User: How does a nanobody grip a site that sets aromatic and aliphatic side chains on helices among polar loops, where it must bury greasy surface without stranding polar groups? The target is the antitoxin HigA-1 from Rhodospirillaceae, possibly just one domain of it.

Target: MYKLNREPTHPGVILKEFFLEPNNISVLAFAAEAGLSRKHLSQIVNGHAGITPDTAVRIAAVIGNTAQFWMNGQTAYDLWHAEKRLAEGKPVRRNAFAIKRRDEAA

Starting nanobody: QVQLQESGGGLVQAGGSLRLSCAVSGSIFNIDLMGWYRQAPGKQREFVASIFNNGRTFYRDSVKGRFTISRDNAKNTVYLQMNSLKPEDTAVYYCNALNWGYSGSPGEDRYWGQGTQVTVSS

Predicted structure:
Amino acid sequence: MYKLNREPTHPGVILKEFFLEPNNISVLAFAAEAGLSRKHLSQIVNGHAGITPDTAVRIAAVIGNTAQFWMNGQTAYDLWHAEKRLAEGKPVRRNAFAIKRRDEAA
Amino acid sequence: QVQLQESGGGLVQAGGSLRLSCAVSGSIFNIDLMGWYRQAPGKQREFVASIFNNGRTFYRDSVKGRFTISRDNAKNTVYLQMNSLKPEDTAVYYCNALNWGYSGSPGEDRYWGQGTQVTVSS
């Protein structure tokens, strides 16, 4: 059985815990600045919705960091979940097209 | 394994300065976010300062203008320069690092140090 690493922290949780809460910025206020609906941003910071590239650009602009930071976090989260679904489903043959070396074919 | 080691704490008189360091060691690259938190006895751990990998910094309001966070990416080290220290700054200071795990590090994406005591006497 393939064992997965621990689930990564959702990037929306990082936005809440490392930016919004420490600076006393409400979801409503941040959503207004970022041009996001309050409901959508609430879903993101609670880990119920992912950060899309369009959303990442908006968040990064307001914070002053980079969209790549947020996309890296979302990618790590999404890849972990994709690997979990793969591990729980029909097996995939890893490296299925590896070419045998000539000396091994003899 | 990833380890965070804080240093630079101690006893200082009010108005004095301390410089905290936190070195990150182990199989970890491209630290995405680093920060400092603190916890006084009987109180909850609270945010002090953070620095993103692009250099953007954020501070708790009560330390703005007195504390400066910085990082040395070559040494995987974050610093907290604490000036004009007050008795209410007395706490154990914890280093925190976030790595999205994309750099190939197995394990957790958030790491904490063991803490360093800062005591400010009046």

Expert: It needs nonpolar side chains for the helices and hydrogen-bonding partners for the polar groups. Every structure and outcome here is computed, not measured. Numbering runs sequentially along each chain, not by an antibody scheme. Each variant is compared with the incumbent, the best design so far.

User: Imagine the starting nanobody with Asn54→Ser/Arg110→Gly. How does its affinity compare?

Expert: Predicted affinity is far lower. In CDR2, Asn54 hydrogen-bonds to the target's Gly64 backbone. In CDR3, Arg110 forms a salt bridge with target Glu17, hydrogen-bonds to Thr9 and lies against Phe18. Glycine has no side chain for any of that, but the variant cannot be placed reliably, and the two effects are not separated.

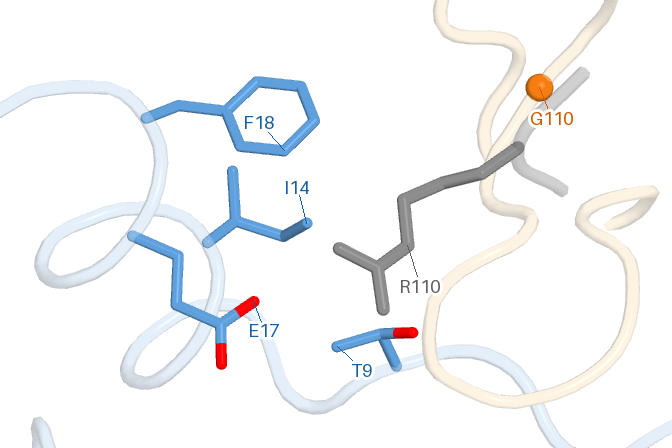
Arg110→Gly near Thr9, Ile14, Glu17 and Phe18, with the old side chain gray, the new residue orange and the target blue. Dashes in these pictures mark polar contacts in a single prediction; only those that persist from model to model count as bonds in the text.

User: What's the likely effect of Phe58→Lys/Arg110→Gly?

Expert: Likely a large loss in binding. Besides removing the salt bridge, it replaces a CDR2 ring that rests on the target's Phe19 and Ile63. No dependable binding arrangement emerges to show what lysine does there.

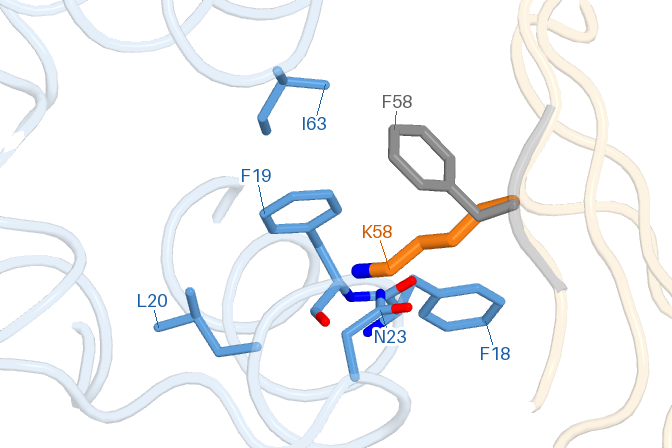
Phe58→Lys, laid onto the earlier pose, near target Phe18, Phe19, Leu20, Asn23 and Ile63.

User: Does Arg110→Gly alone increase binding, decrease it or leave it unchanged?

Expert: Predicted binding decreases, and the pose is again uncertain. This isolates Arg110, whose charged tip and hydrocarbon stem suit neighboring acidic and aromatic target residues. The drop is smaller than with either pair, suggesting that Ser54 and Lys58 each add a cost once Arg110 is gone.

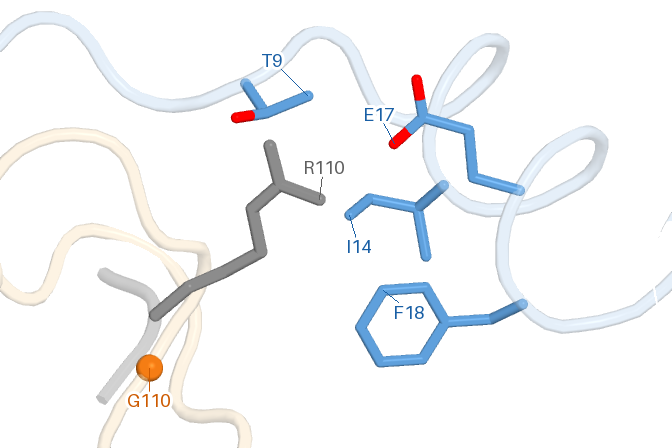
Arg110→Gly beside target Thr9, Ile14, Glu17 and Phe18.

User: What does Glu108→Thr do to complex formation?

Expert: It is predicted to leave it unaffected. Both residues only graze the target's Arg6, so this CDR3 charge apparently contributes little.

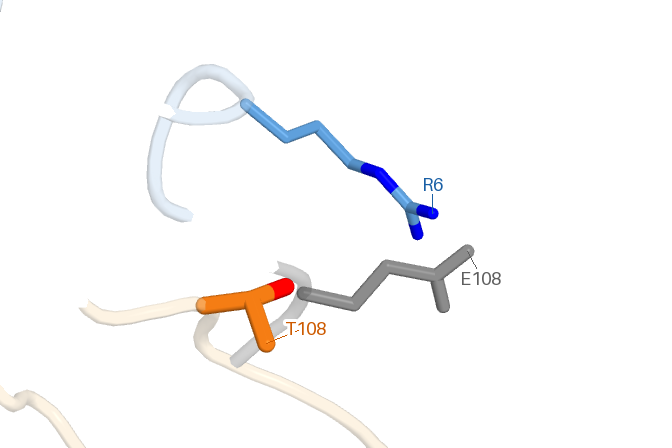
Glu108→Thr beside target Arg6.

User: Would Asn96→Ile be an upgrade?

Expert: No, more of a wash in the predictions. Either side chain at the base of CDR3 meets the target's Phe18. Isoleucine is greasier, but the binder's Leu33 loses contact with target Phe69, which may offset any benefit.

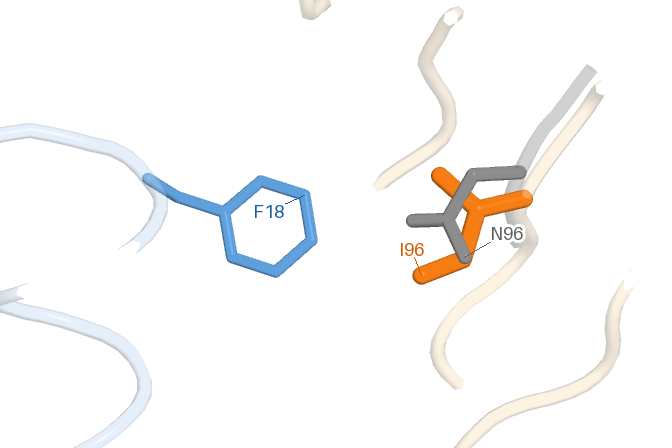
Asn96→Ile beside target Phe18.

User: How does a version with Phe58→Asn/Asp109→Ala compare?

Expert: Its modelled affinity is comparable. Asn58 trades contact with the target's Phe19 and Ile63 for hydrogen bonds to Asn23 and the Phe18 backbone. In CDR3, Ala109 gives up aspartate's contact with target Pro8 and its hydrogen bonds to Thr9. Either the changes compensate or neither original residue is essential.

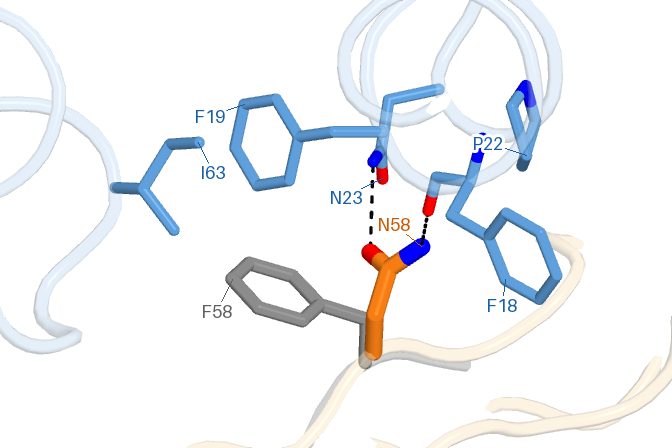
Phe58→Asn among target Phe18, Phe19, Pro22, Asn23 and Ile63.

User: What should I expect from Arg56→Thr/Asp109→Gly?

Expert: Likely no real change. In CDR2, Thr56 hydrogen-bonds to the target backbone at Gly64, where arginine uses Ile63. Gly109 makes no lasting contact, and framework Tyr37 leaves target Phe18. Asp109 again looks dispensable.

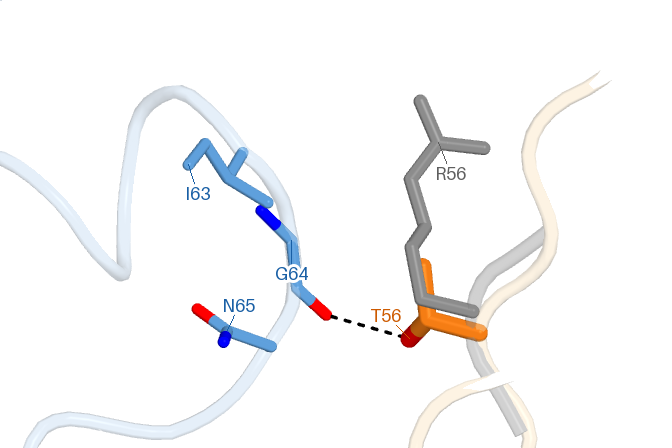
Arg56→Thr beside target Ile63, Gly64 and Asn65.

User: How would you classify Asp32→Ile/Leu33→Val?

Expert: Computed binding is sharply decreased. Both original CDR1 residues touch the target's Phe69, and Leu33 also reaches Phe18. Two β-branched side chains might fit these rings poorly or distort the loop, but the pose is too uncertain to tell.

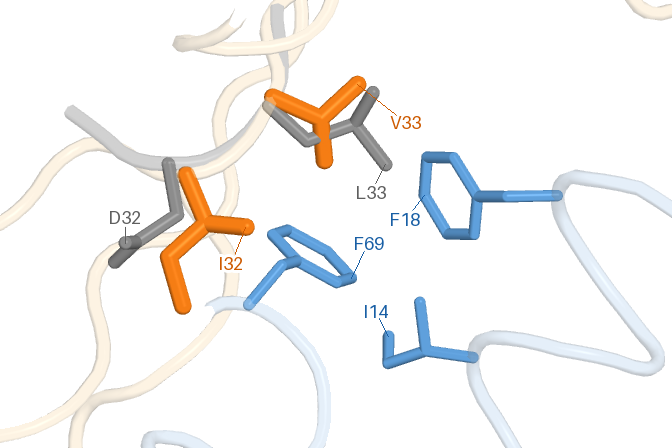
Asp32→Ile/Leu33→Val, laid onto the earlier pose, near target Ile14, Phe18 and Phe69.

User: What is the outlook for Phe52→Ser?

Expert: Complex formation is predicted to be disfavored, with no well-defined pose. This CDR2 ring covers the target's Asn65 and Phe69. Small, polar serine presumably cannot replace that broad nonpolar contact.

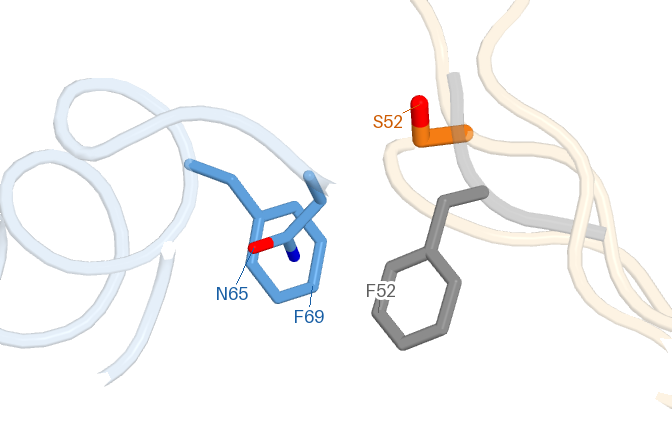
Phe52→Ser beside target Asn65 and Phe69.

User: Suppose we swap in Asn53→Arg/Tyr59→His. Is that an upgrade?

Expert: No, the predictions call it even. Asn53 has no stable partner, and arginine merely brushes target Asn72. Either ring at 59 only skims target Asn23. Both CDR2 positions seem peripheral.

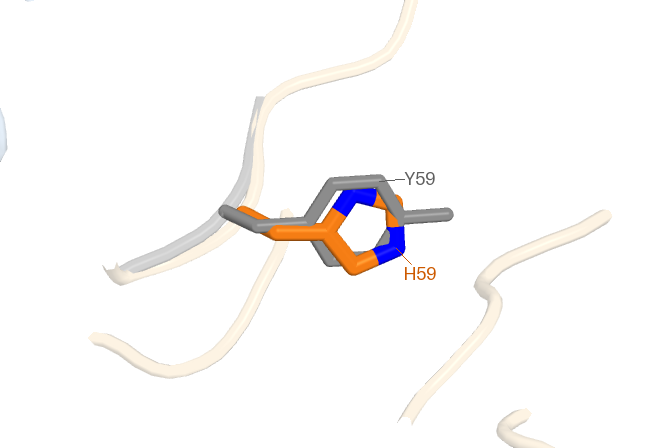
Tyr59→His, with no target residue close enough to be drawn.

User: And how does affinity compare with just Asn53→Ser?

Expert: It is expected to be roughly unchanged. Serine holds the target no more than asparagine does. The binder's Tyr102 gains contact with target Leu79, and its Ser105 a backbone hydrogen bond to Asn5, without evident benefit.

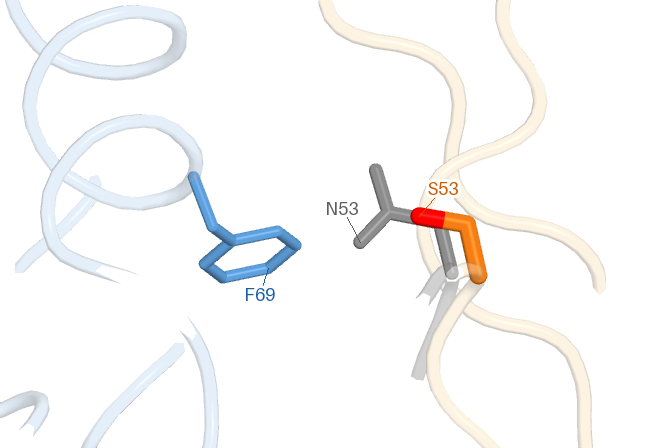
Asn53→Ser near target Phe69.

User: What's the likely effect of Leu33→Gln/Arg110→Glu?

Expert: Likely a large loss, and the modelled placement is unreliable. Glu110 would put a negative charge near the target's Glu17, replacing attraction with repulsion, while Gln33 would bring an amide against two phenylalanines. Both could contribute.

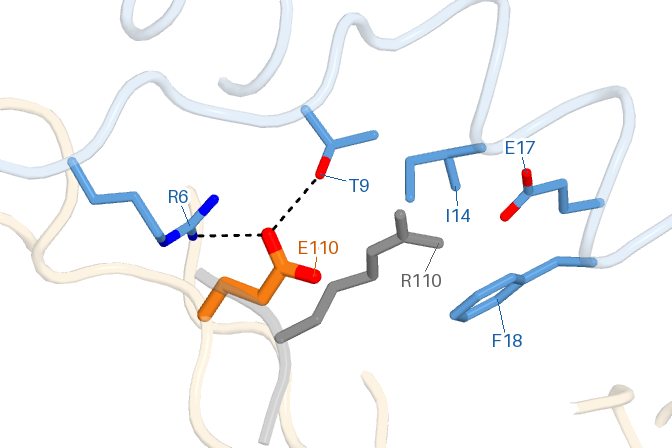
Arg110→Glu near target Arg6, Thr9, Ile14, Glu17 and Phe18.

User: Which way does Leu33→Ile/Trp100→Leu move binding?

Expert: Down, according to the predictions. Trp100 in CDR3 spans the target's Pro11, Ile14, Phe69, Asn72 and Gly73 and hydrogen-bonds to the Phe69 backbone. Leucine has neither the breadth nor the ring NH. That is a plausible cause, though the pose is unresolved and Ile33 may share the blame.

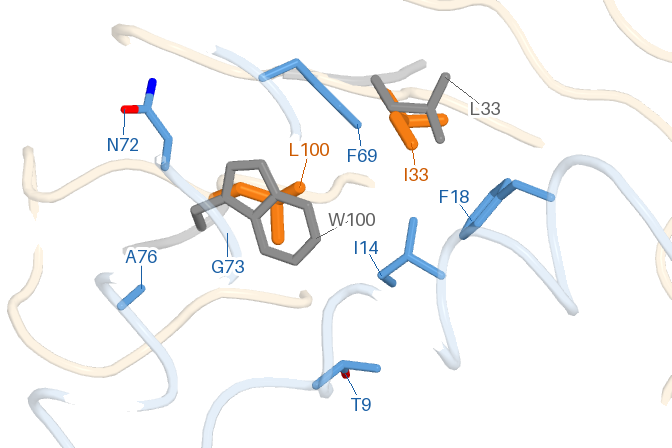
Leu33→Ile/Trp100→Leu near target Thr9, Ile14, Phe18, Phe69, Asn72, Gly73 and Ala76.

User: What does Phe58→Arg do to complex formation?

Expert: It is predicted to favor it, and this variant becomes the incumbent. Arginine keeps the contacts with target Phe19 and Ile63 and adds a hydrogen bond to the Ile63 backbone, which phenylalanine's ring cannot donate. That dual role may explain the gain.

Nearby, the binder's Leu33 reaches Phe19, and its Tyr37 trades contact with the Phe18 ring for a hydrogen bond to that residue's backbone and contact with Pro22. The binder's Asn54 and Arg56 lose their bonds to Gly64 and Ile63 respectively, with Arg56 now bonding to Gly64.

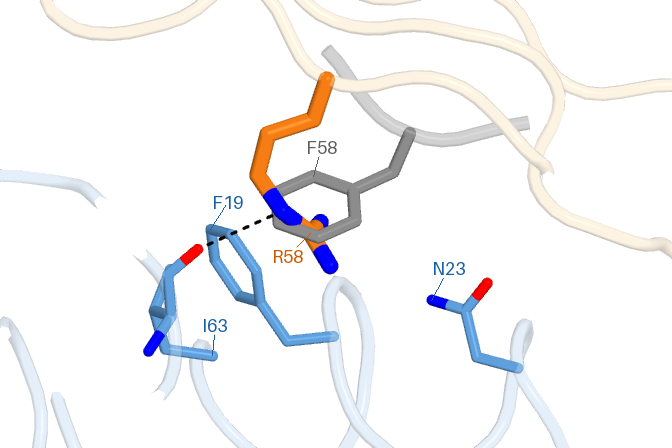
Phe58→Arg beside target Phe19, Asn23 and Ile63.

User: With Arg58 in place, would Leu33→Ala/Arg56→Asp be an upgrade?

Expert: No, it is a predicted wash. Ala33 keeps target Phe69 but loses Phe18 and Phe19, while the binder's Tyr37 returns to the Phe18 ring. Asp56 loses the hydrogen bond to target Gly64. So bulk at 33 is not essential in this setting, which cautions against blaming size for the earlier losses.

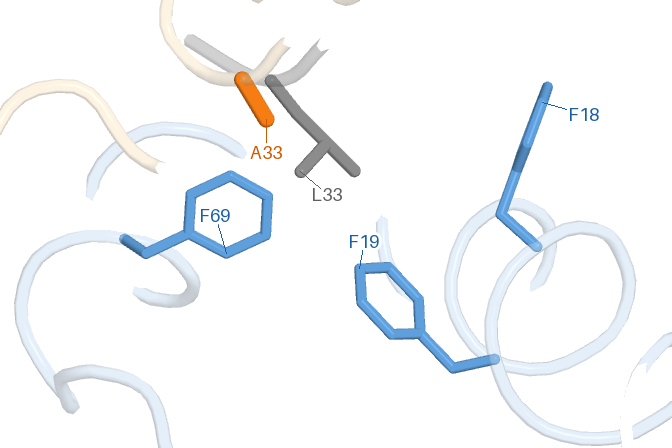
Leu33→Ala near target Phe18, Phe19 and Phe69.

User: How does a version with Asn54→Leu/Arg56→Asn compare?

Expert: Predicted affinity is similar. Asn54 now only brushes the target's Thr66, so little is lost when leucine finds no partner. Asn56 preserves the hydrogen bond to the Gly64 backbone.

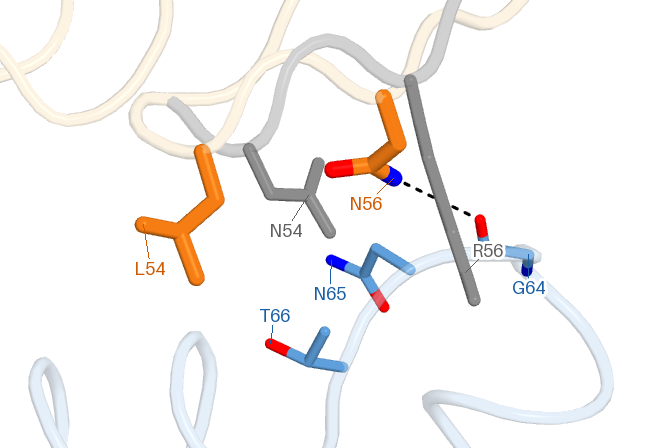
Asn54→Leu/Arg56→Asn near target Gly64, Asn65 and Thr66.

User: What's the likely effect of Pro106→Asp?

Expert: Likely nothing appreciable. Neither residue at this CDR3 position engages the target steadily, and the binder's Arg56 merely adds contact with Gly64.

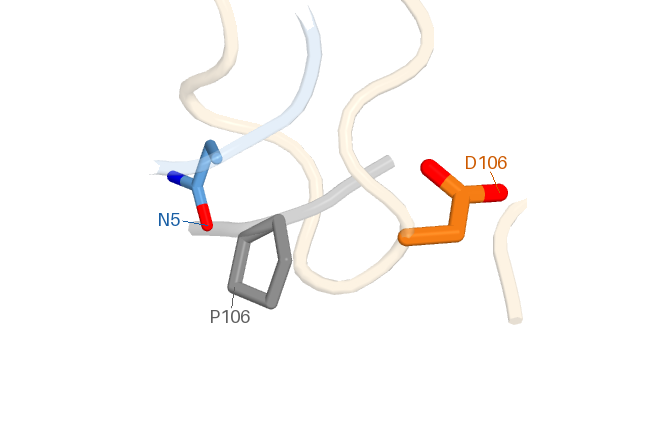
Pro106→Asp near target Asn5.

User: How would you classify Tyr102→Leu/Asp109→Asn?

Expert: Predicted binding is greatly increased, making this the new incumbent. In CDR3, Tyr102 touches only the target's Ala76, whereas Leu102 settles along that helix against Asn72, Thr75 and Ala76. Neutral Asn109 keeps the hydrogen bond to the Thr9 backbone, drops the one to its side chain and touches Pro8. The backbones of binder Ser105 and Pro106 also bond to target Asn5, and Arg56 gains contact with Gly64. A snugger loop and one less charge to desolvate could both help, but neither substitution is tested alone.

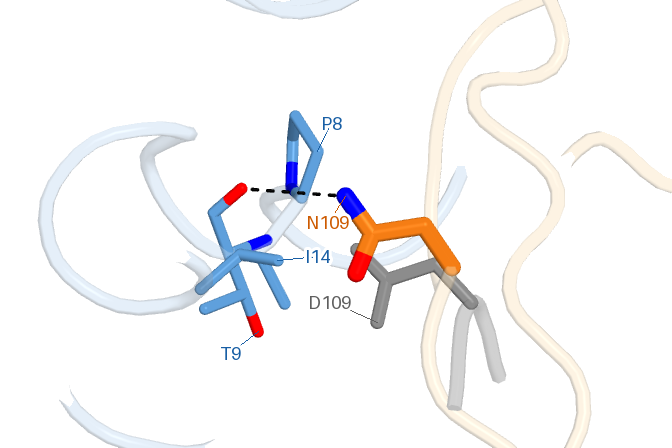
Asp109→Asn beside target Pro8, Thr9 and Ile14.

User: Which design is best overall?

Expert: The one carrying Phe58→Arg/Tyr102→Leu/Asp109→Asn. It is predicted to bind far better than the starting nanobody, with a confidently modelled interface.

Final nanobody: QVQLQESGGGLVQAGGSLRLSCAVSGSIFNIDLMGWYRQAPGKQREFVASIFNNGRTRYRDSVKGRFTISRDNAKNTVYLQMNSLKPEDTAVYYCNALNWGLSGSPGENRYWGQGTQVTVSS

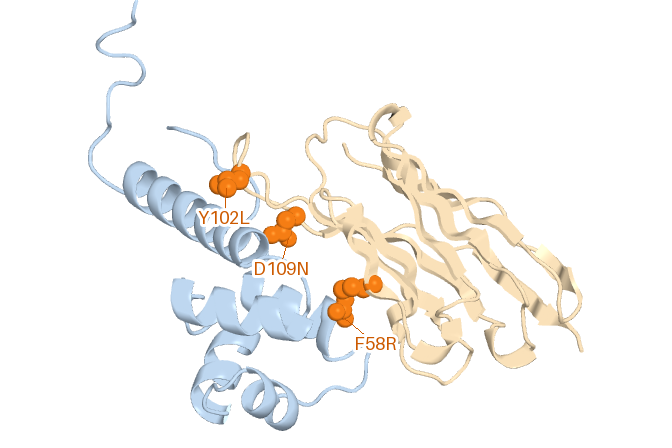
The final complex, with the target pale blue, the binder pale orange and side chains that differ from the start as orange spheres.

User: So what does this target want from a binder?

Expert: The predictions favor nonpolar cover for its Ile14, Phe18, Phe19 and Phe69, edged with hydrogen bonds to its backbone. On the binder, single substitutions support an aromatic ring at 52, arginine at 110 facing target Glu17, and arginine at 58 for both nonpolar contact and a backbone bond. Trp100 looks central and Leu102 with Asn109 is favored, though that evidence comes from paired changes. Leu98 and framework Tyr37 and Phe47 complete the surface but are never varied.

Binder positions 53, 56, 59, 96, 106 and 108 tolerate the replacements tried, as does 54 alongside Arg58. The predictions argue against removing or reversing the charge at 110 and against a small polar residue at 52. They also suggest caution in shrinking Trp100 or placing β-branched or polar residues at 33.